Biochemist: The target is a putative toxin from Xanthomonas: MASEIRVLDAIGEVKNTEKIVTSHGSTIPDFQNVRQVGEIKDTKRVSDTAQLKAQREHANNTGRDHVVVTGENTKVSKTVEQQSKVIRRDDLGPLK

The starting antibody Fv, numbered sequentially along each chain, is: VH: QVQLQQSDAELVKPGASVKISCKASGYNFAGKYLHWAKQKPEQGLEWIGYINPNDGGTKYNEKFKGKATLTADKSSSTAYMQLNSLTSEDSAVYFCKRQPRDHWGQGTTLTVSS VL: DIQMTQSPASLSVSVGETVTITCRASENIRNYLAWYQQKQGKSPQLLVYAASVLEDGVPSRFSGSGSGTQYSLKINSLQSEDFGSYYCQHYPTNSHTFGGGTRLEIK

Structure prediction before any mutation:
Amino acid sequence: MASEIRVLDAIGEVKNTEKIVTSHGSTIPDFQNVRQVGEIKDTKRVSDTAQLKAQREHANNTGRDHVVVTGENTKVSKTVEQQSKVIRRDDLGPLK
Amino acid sequence: QVQLQQSDAELVKPGASVKISCKASGYNFAGKYLHWAKQKPEQGLEWIGYINPNDGGTKYNEKFKGKATLTADKSSSTAYMQLNSLTSEDSAVYFCKRQPRDHWGQGTTLTVSS
Amino acid sequence: DIQMTQSPASLSVSVGETVTITCRASENIRNYLAWYQQKQGKSPQLLVYAASVLEDGVPSRFSGSGSGTQYSLKINSLQSEDFGSYYCQHYPTNSHTFGGGTRLEIK
Repeated sequence: MASEIRVLDAIGEVKNTEKIVTSHGSTIPDFQNVRQVGEIKDTKRVSDTAQLKAQREHANNTGRDHVVVTGENTKVSKTVEQQSKVIRRDDLGPLK
Repeated sequence: QVQLQQSDAELVKPGASVKISCKASGYNFAGKYLHWAKQKPEQGLEWIGYINPNDGGTKYNEKFKGKATLTADKSSSTAYMQLNSLTSEDSAVYFCKRQPRDHWGQGTTLTVSS
Repeated sequence: DIQMTQSPASLSVSVGETVTITCRASENIRNYLAWYQQKQGKSPQLLVYAASVLEDGVPSRFSGSGSGTQYSLKINSLQSEDFGSYYCQHYPTNSHTFGGGTRLEIK
């Protein structure tokens, strides 16, 4: 939560509260602007969950990029690396 | 640079099938959805559907269900659209398009003639 | 199903004039609307998305506006390279629907 607020501020976004509904279920992306929809993952791993699949389908339908913001050492699945724009930040975990 | 190279123009007889290809280069093919559109001479564009090349997931305009089948081959970075049971109403230019950016193929002209 | 009604179907104008093309949706489309330009024999090119956001590299004489069910593309000080066809498109969720097109010709 504190890292989420810091990252949102750093990228110039406010916290998104809009729920999106897709064939992969519903989700509330961390941020959404006219060009992007995305999630901030301060975690050890990021896998291709229903959450990320839903956001990606929504991005496709609305002409947006799907963005996942992670730490530099976060292990990101091949599918997420291939299908989303992964932005790595040194202020997110895990540490080396 | 992103490129979408479509297969050459086709002349086919009614009742036949055709498979139009769209070969991608300059980006990660599996990472972006690919859309298809139809444009009849002197008419507007119609959306046909899209495919997620990573898992083969598709969505179709109801008008084109049963007419069009979308597939993708990750190993060749190539998407395909098969059109079945062709009639003169299928004569058109067909485009592939990458989402989200504005990257279109050059178009493939299909002529269905008896 | 959402229908897009574009007007006019064709328009004959001179270089330097200002042109407005309109697109009406059968229901509120929440600004999920794009405008495309298509030159003869070429693929469409994106001008505007999200109703009013200009695509990178598109001249500032182009602008999009509108909300709800009514949207417009405006071209100020028309240039010779602006002649061609223009299409609106609704793009989110249930369908990706194009308008019927507007052919813009030299008077």

Structural biologist: The structures and binding effects here are model predictions, so experiments might show something different.

Biochemist: The first design pairs heavy p.Asn54Val with light p.Pro92Lys. Heavy Asn54 in CDR-H2 rests against target Gln83, while light Pro92 in CDR-L3 grazes target Asn61 and Thr62. Is it affinity-enhancing, affinity-reducing or neutral?

Structural biologist: Strongly affinity-reducing, by prediction. No reliable binding pose emerges, and this pair alone cannot tell us which replacement is responsible.

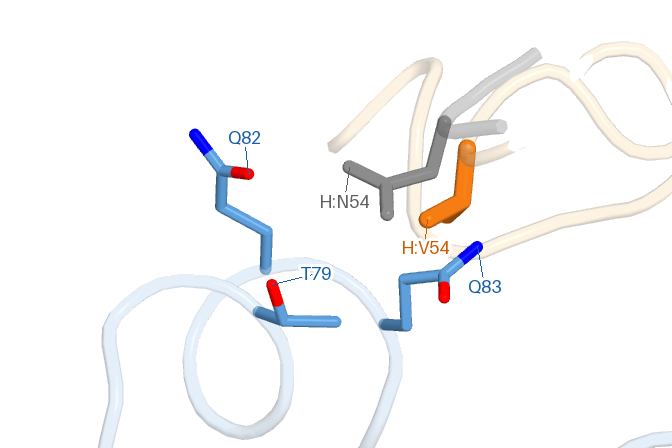
Heavy p.Asn54Val overlaid on the earlier pose, with the old side chain gray, the new orange, and target Thr79, Gln82 and Gln83 blue. The close-ups each come from a single predicted structure, whose polar contacts are dashed; some don't hold up in repeat predictions, and the text doesn't count them.

Biochemist: Light Tyr32 in CDR-L1 lies against target Thr62 and hydrogen-bonds to target Arg64. Would light p.Tyr32Lys count as affinity-maturing?

Structural biologist: No, predicted affinity erodes sharply, and the new contacts are uncertain. Lysine probably suffers from losing the flat ring and bringing positive charge near an arginine.

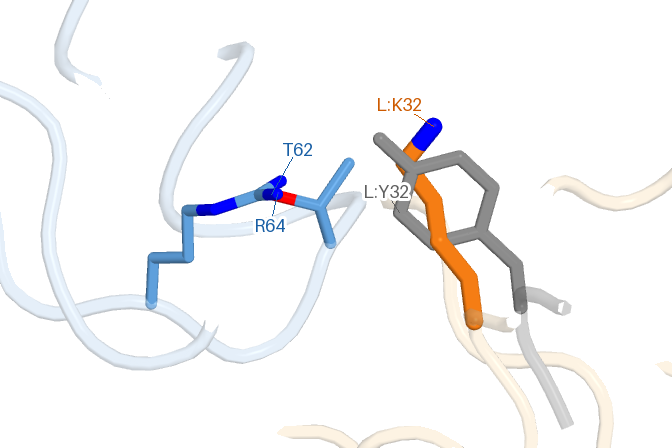
Light p.Tyr32Lys overlaid on the earlier pose, beside target Thr62 and Arg64.

Biochemist: Heavy Tyr33 in CDR-H1 presses against Asn60, in a target helix. Does heavy p.Tyr33Leu leave binding intact?

Structural biologist: No, it severely impairs modelled binding, leaving no dependable pose. Branched leucine may be a poor substitute for an aromatic face against that asparagine.

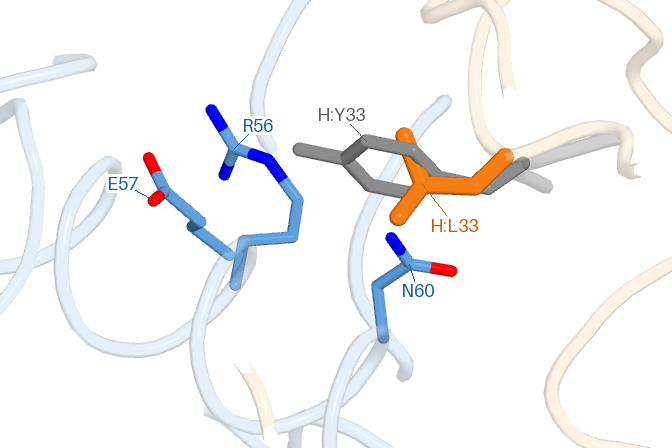
Heavy p.Tyr33Leu overlaid on the earlier pose, near target Arg56, Glu57 and Asn60.

Biochemist: Is binding enhanced by light p.Pro92Lys alone, where proline just brushes target Asn61 and Thr62?

Structural biologist: No, it is predicted to be greatly diminished, with no settled pose. Such faint contacts don't explain that; perhaps proline shapes CDR-L3. This replacement could account for the first design's loss, leaving heavy p.Asn54Val unresolved.

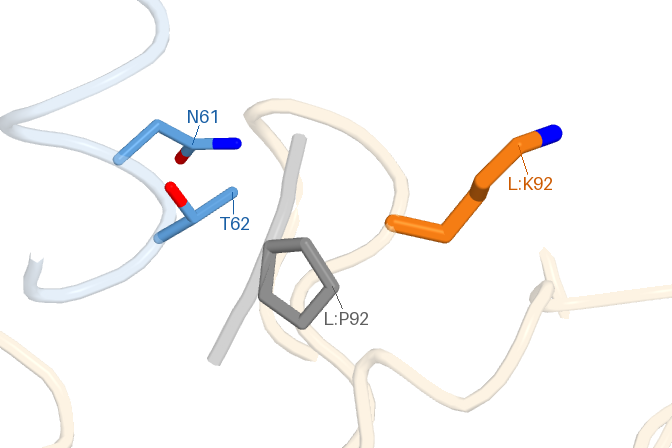
Light p.Pro92Lys beside target Asn61 and Thr62.

Biochemist: Light Arg30 in CDR-L1 forms a salt bridge with Glu18, in a target loop. Is light p.Arg30His an improvement over the incumbent, still our starting design?

Structural biologist: No, it's a predicted step backward. The complex cannot be placed with confidence, but histidine, shorter and mostly uncharged, is unlikely to sustain that bridge.

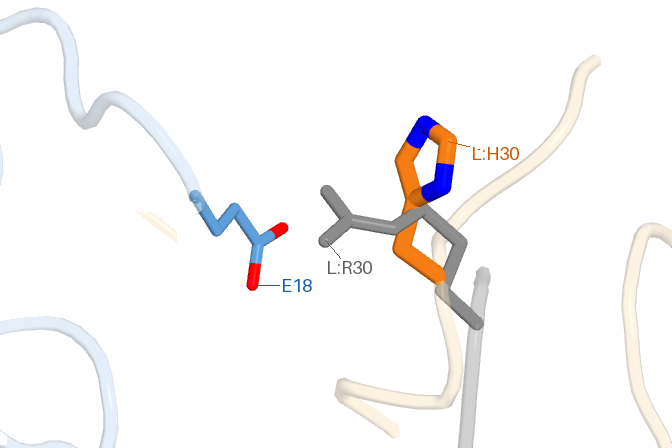
Light p.Arg30His with target Glu18.

Biochemist: Heavy Ala30 in CDR-H1 hydrogen-bonds through its backbone to target Gln83. How would you classify heavy p.Ala30Leu?

Structural biologist: As affinity-enhancing in the predictions, so it becomes the incumbent. Leucine settles against target Gln82. The backbones of heavy Gly31 and Tyr33 gain hydrogen bonds to target Asn60, and heavy Lys32 gains a salt bridge to target Asp65. Meanwhile, heavy His35 and Gln99 lose hydrogen bonds to target Asn60 and its backbone, respectively, and heavy Asn52 loses one to target Gln83. The larger side chain seems to reseat CDR-H1 favorably.

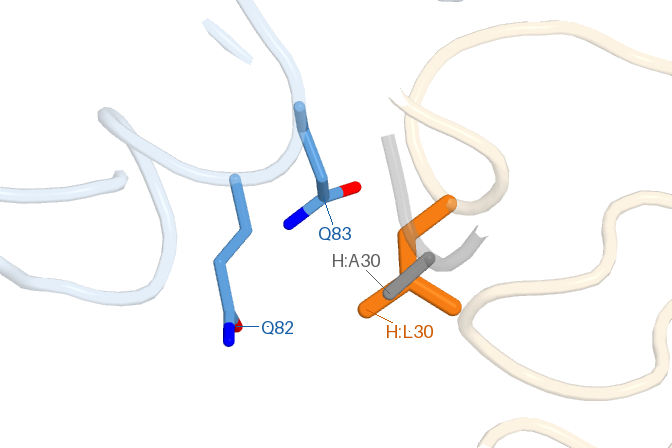
Heavy p.Ala30Leu beside target Gln82 and Gln83.

Biochemist: Heavy Tyr33 now both contacts and hydrogen-bonds to target Asn60, while heavy Tyr50 in CDR-H2 skims target Asn61. Would heavy p.Tyr33His with heavy p.Tyr50Trp mature affinity?

Structural biologist: No, computed affinity falls steeply, without a trustworthy pose. Histidine may cover the asparagine less well, or tryptophan may crowd the site; their effects cannot be separated.

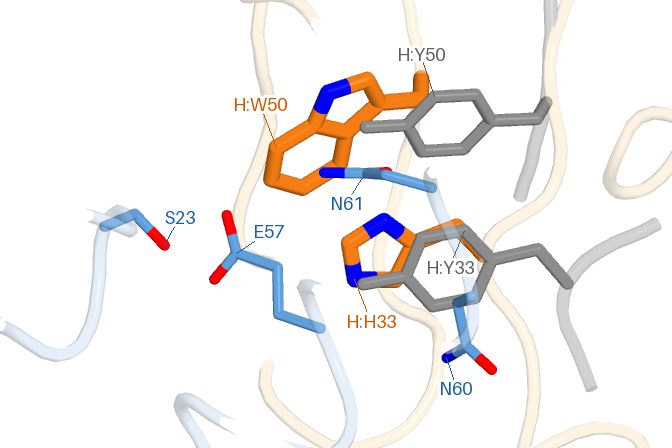
Heavy p.Tyr33His and p.Tyr50Trp near target Glu57, Asn60 and Asn61.

Biochemist: Heavy Asn28 in CDR-H1 leans on target Gln82. Does binding survive heavy p.Asn28Phe intact?

Structural biologist: No, predicted binding is badly impaired. Phenylalanine hardly reaches that glutamine, heavy Gln99 loses a hydrogen bond to the target Arg64 backbone, and light Tyr49 loses contact with target Val34. A rigid, nonpolar ring apparently fits this polar patch poorly.

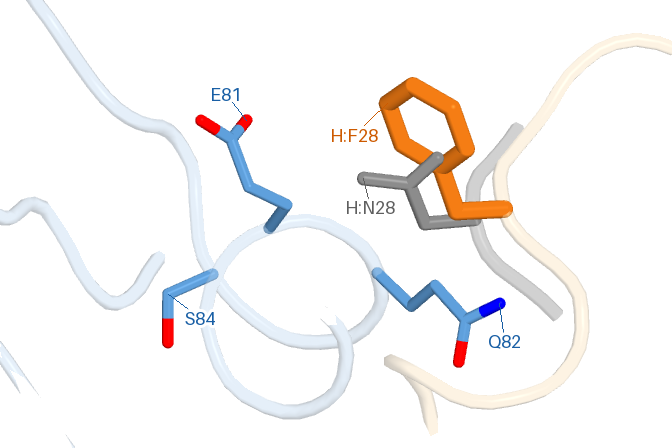
Heavy p.Asn28Phe with target Glu81, Gln82 and Ser84.

Biochemist: Heavy Arg101 in CDR-H3 sits against target Gly63 and hydrogen-bonds to its backbone. Does heavy p.Arg101Lys enhance binding?

Structural biologist: No, expected binding is much diminished, and no clear pose remains. Since the charge is preserved, arginine's reach and flat, hydrogen-bonding guanidinium group probably matter.

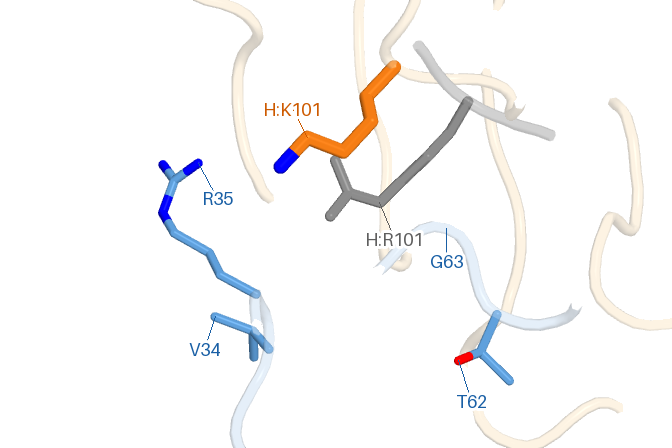
Heavy p.Arg101Lys near target Val34, Arg35, Thr62 and Gly63.

Biochemist: Back to heavy Asn28, resting on target Gln82. Does heavy p.Asn28Lys improve on the incumbent?

Structural biologist: Yes, it's a predicted improvement, carried forward alongside heavy Leu30. Lysine keeps that contact and hydrogen-bonds to the backbones of target Glu81 and Ser84. Unlike phenylalanine, it offers a flexible chain tipped with an amine, which plausibly suits exposed carbonyls at a helix end.

That apparently outweighs the costs. Heavy Gln99 loses hydrogen bonds to target Asn60 and the target Arg64 backbone. Heavy Arg101 loses its bond to target Gly63 and moves against the similarly charged target Arg35.

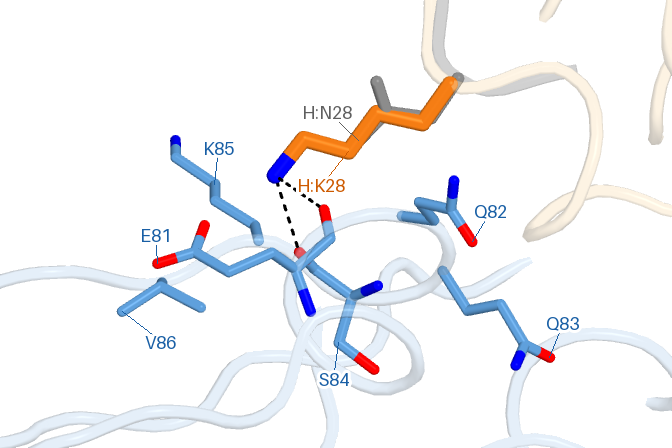
Heavy p.Asn28Lys alongside target Glu81 through Val86.

Biochemist: Heavy Leu30 nestles against target Gln82. Is heavy p.Leu30Ile affinity-enhancing, affinity-reducing or neutral?

Structural biologist: Affinity-reducing, as modelled. Isoleucine touches both target Gln82 and Gln83, so the contacts don't explain the decline. Branching nearer the backbone might strain the loop.

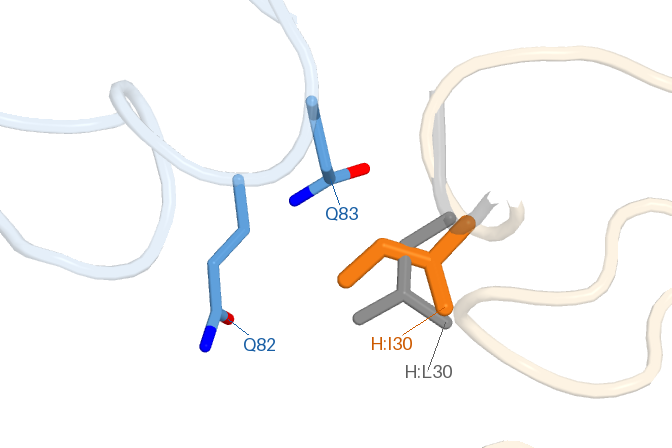
Heavy p.Leu30Ile beside target Gln82 and Gln83.

Biochemist: Heavy Gln99 in CDR-H3 contacts target Asn60 and Gly63, hydrogen-bonding to the former's backbone. Would you call heavy p.Gln99His affinity-maturing?

Structural biologist: No, it erodes predicted affinity substantially. Histidine keeps only the target Gly63 contact, and light Pro92 loses its packing against target Thr62, although light Thr93 gains a hydrogen bond to target Asn61. The ring probably cannot reach the backbone as glutamine's flexible amide does.

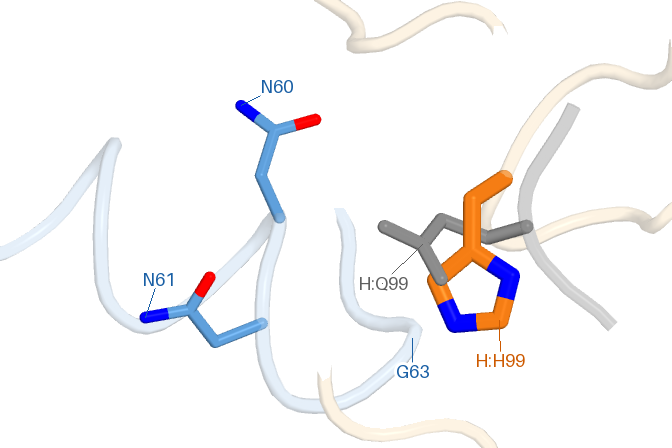
Heavy p.Gln99His with target Asn60, Asn61 and Gly63.

Biochemist: Light Asp56 in CDR-L2 forms a salt bridge with target Arg35, while light His96 in CDR-L3 has no consistent target contact. Does light p.Asp56Ile with light p.His96Gln leave binding intact?

Structural biologist: Yes, and modelled binding improves, so both join the incumbent. Neither new residue steadily touches the target. The bridge disappears, while heavy Arg101 regains its hydrogen bond to the target Gly63 backbone. The benefit may be indirect, and neither replacement can be credited alone.

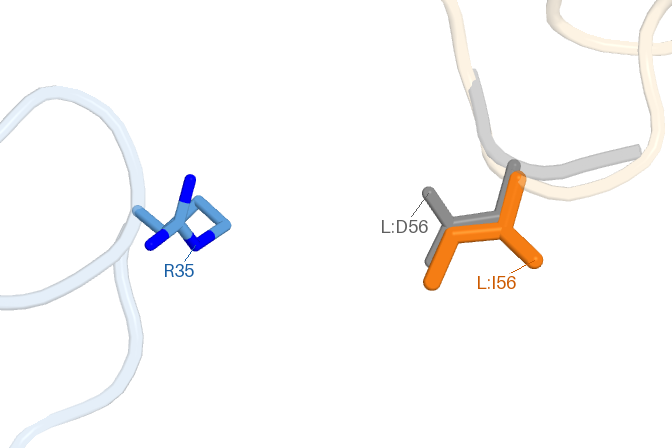
Light p.Asp56Ile with target Arg35.

Biochemist: Heavy Lys32 in CDR-H1 pairs with the negative charge of Asp65, on a target strand. Is binding enhanced by heavy p.Lys32His?

Structural biologist: No, computed binding is sharply diminished, with no convincing pose. Histidine likely lacks the length and charge for that salt bridge.

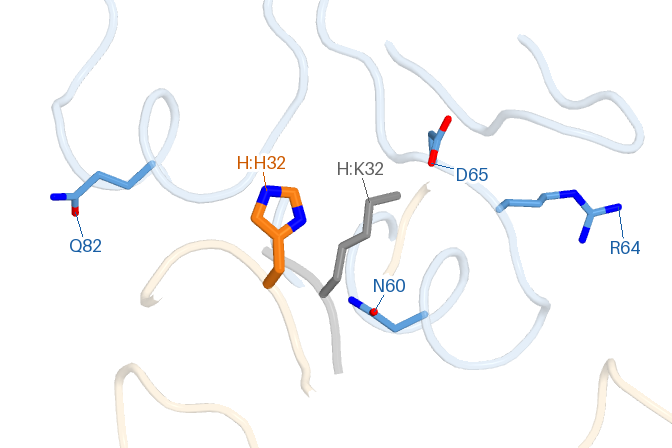
Heavy p.Lys32His overlaid on the earlier pose, near target Asn60, Arg64 and Asp65.

Biochemist: Light Tyr91 in CDR-L3 lies against target Thr62. Is light p.Tyr91Leu an improvement over the incumbent?

Structural biologist: No, it's a large step backward in predicted binding. The new contacts are unresolved, but leucine may be unable to cover the threonine as the broad ring does.

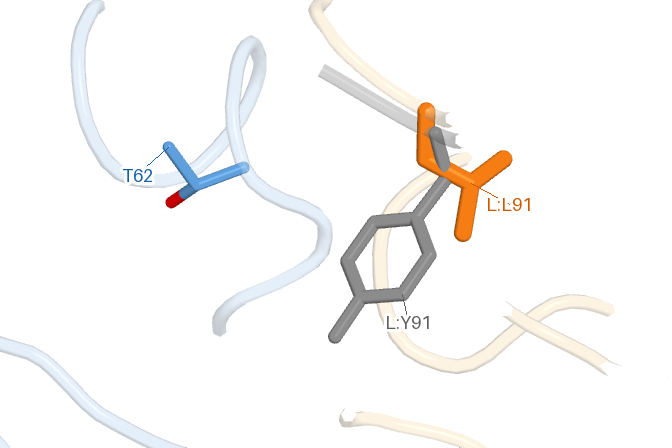
Light p.Tyr91Leu overlaid on the earlier pose, beside target Thr62.

Biochemist: Which design comes out best overall?

Structural biologist: The one carrying heavy p.Asn28Lys and p.Ala30Leu with light p.Asp56Ile and p.His96Gln. It has a confidently modelled interface and is predicted to bind far better than the start. Its sequence is: VH: QVQLQQSDAELVKPGASVKISCKASGYKFLGKYLHWAKQKPEQGLEWIGYINPNDGGTKYNEKFKGKATLTADKSSSTAYMQLNSLTSEDSAVYFCKRQPRDHWGQGTTLTVSS VL: DIQMTQSPASLSVSVGETVTITCRASENIRNYLAWYQQKQGKSPQLLVYAASVLEIGVPSRFSGSGSGTQYSLKINSLQSEDFGSYYCQHYPTNSQTFGGGTRLEIK

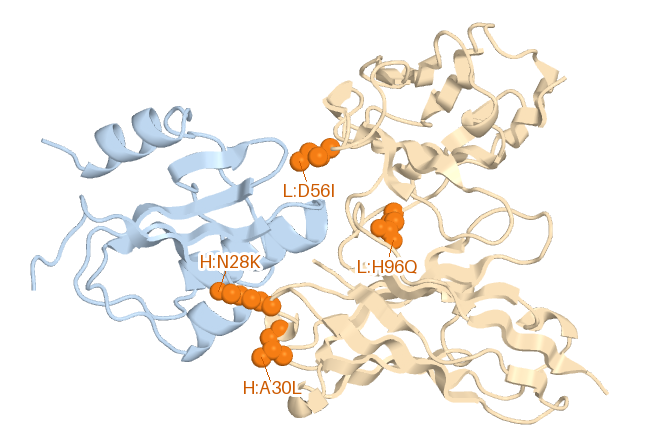
The whole final complex, with the target pale blue, the binder pale orange and side chains that differ from the start as orange spheres.

Biochemist: What does this target want from a binder?

Structural biologist: Around target Glu81 to Ser84, the predictions favor a long hydrogen-bond donor, lysine, at heavy 28 and leucine at heavy 30. They favor keeping tyrosines at the center: heavy Tyr33 against target Asn60, and light Tyr32 and Tyr91 against target Thr62.

They also favor long, positive side chains opposite the acids, with heavy Lys32 meeting target Asp65 and light Arg30 meeting target Glu18. Heavy Gln99 and Arg101 supply hydrogen bonds to the target backbone, finally at Arg64 and Gly63. The salt bridge to target Arg35 appears dispensable, at least with light Ile56 and Gln96 together.

The predictions argue against removing those tyrosine rings, putting phenylalanine at heavy 28 or lysine at light 92, and substituting histidine for heavy Lys32, heavy Gln99 or light Arg30. Even conservative replacements, isoleucine at heavy 30 or lysine at heavy 101, are expected to weaken binding.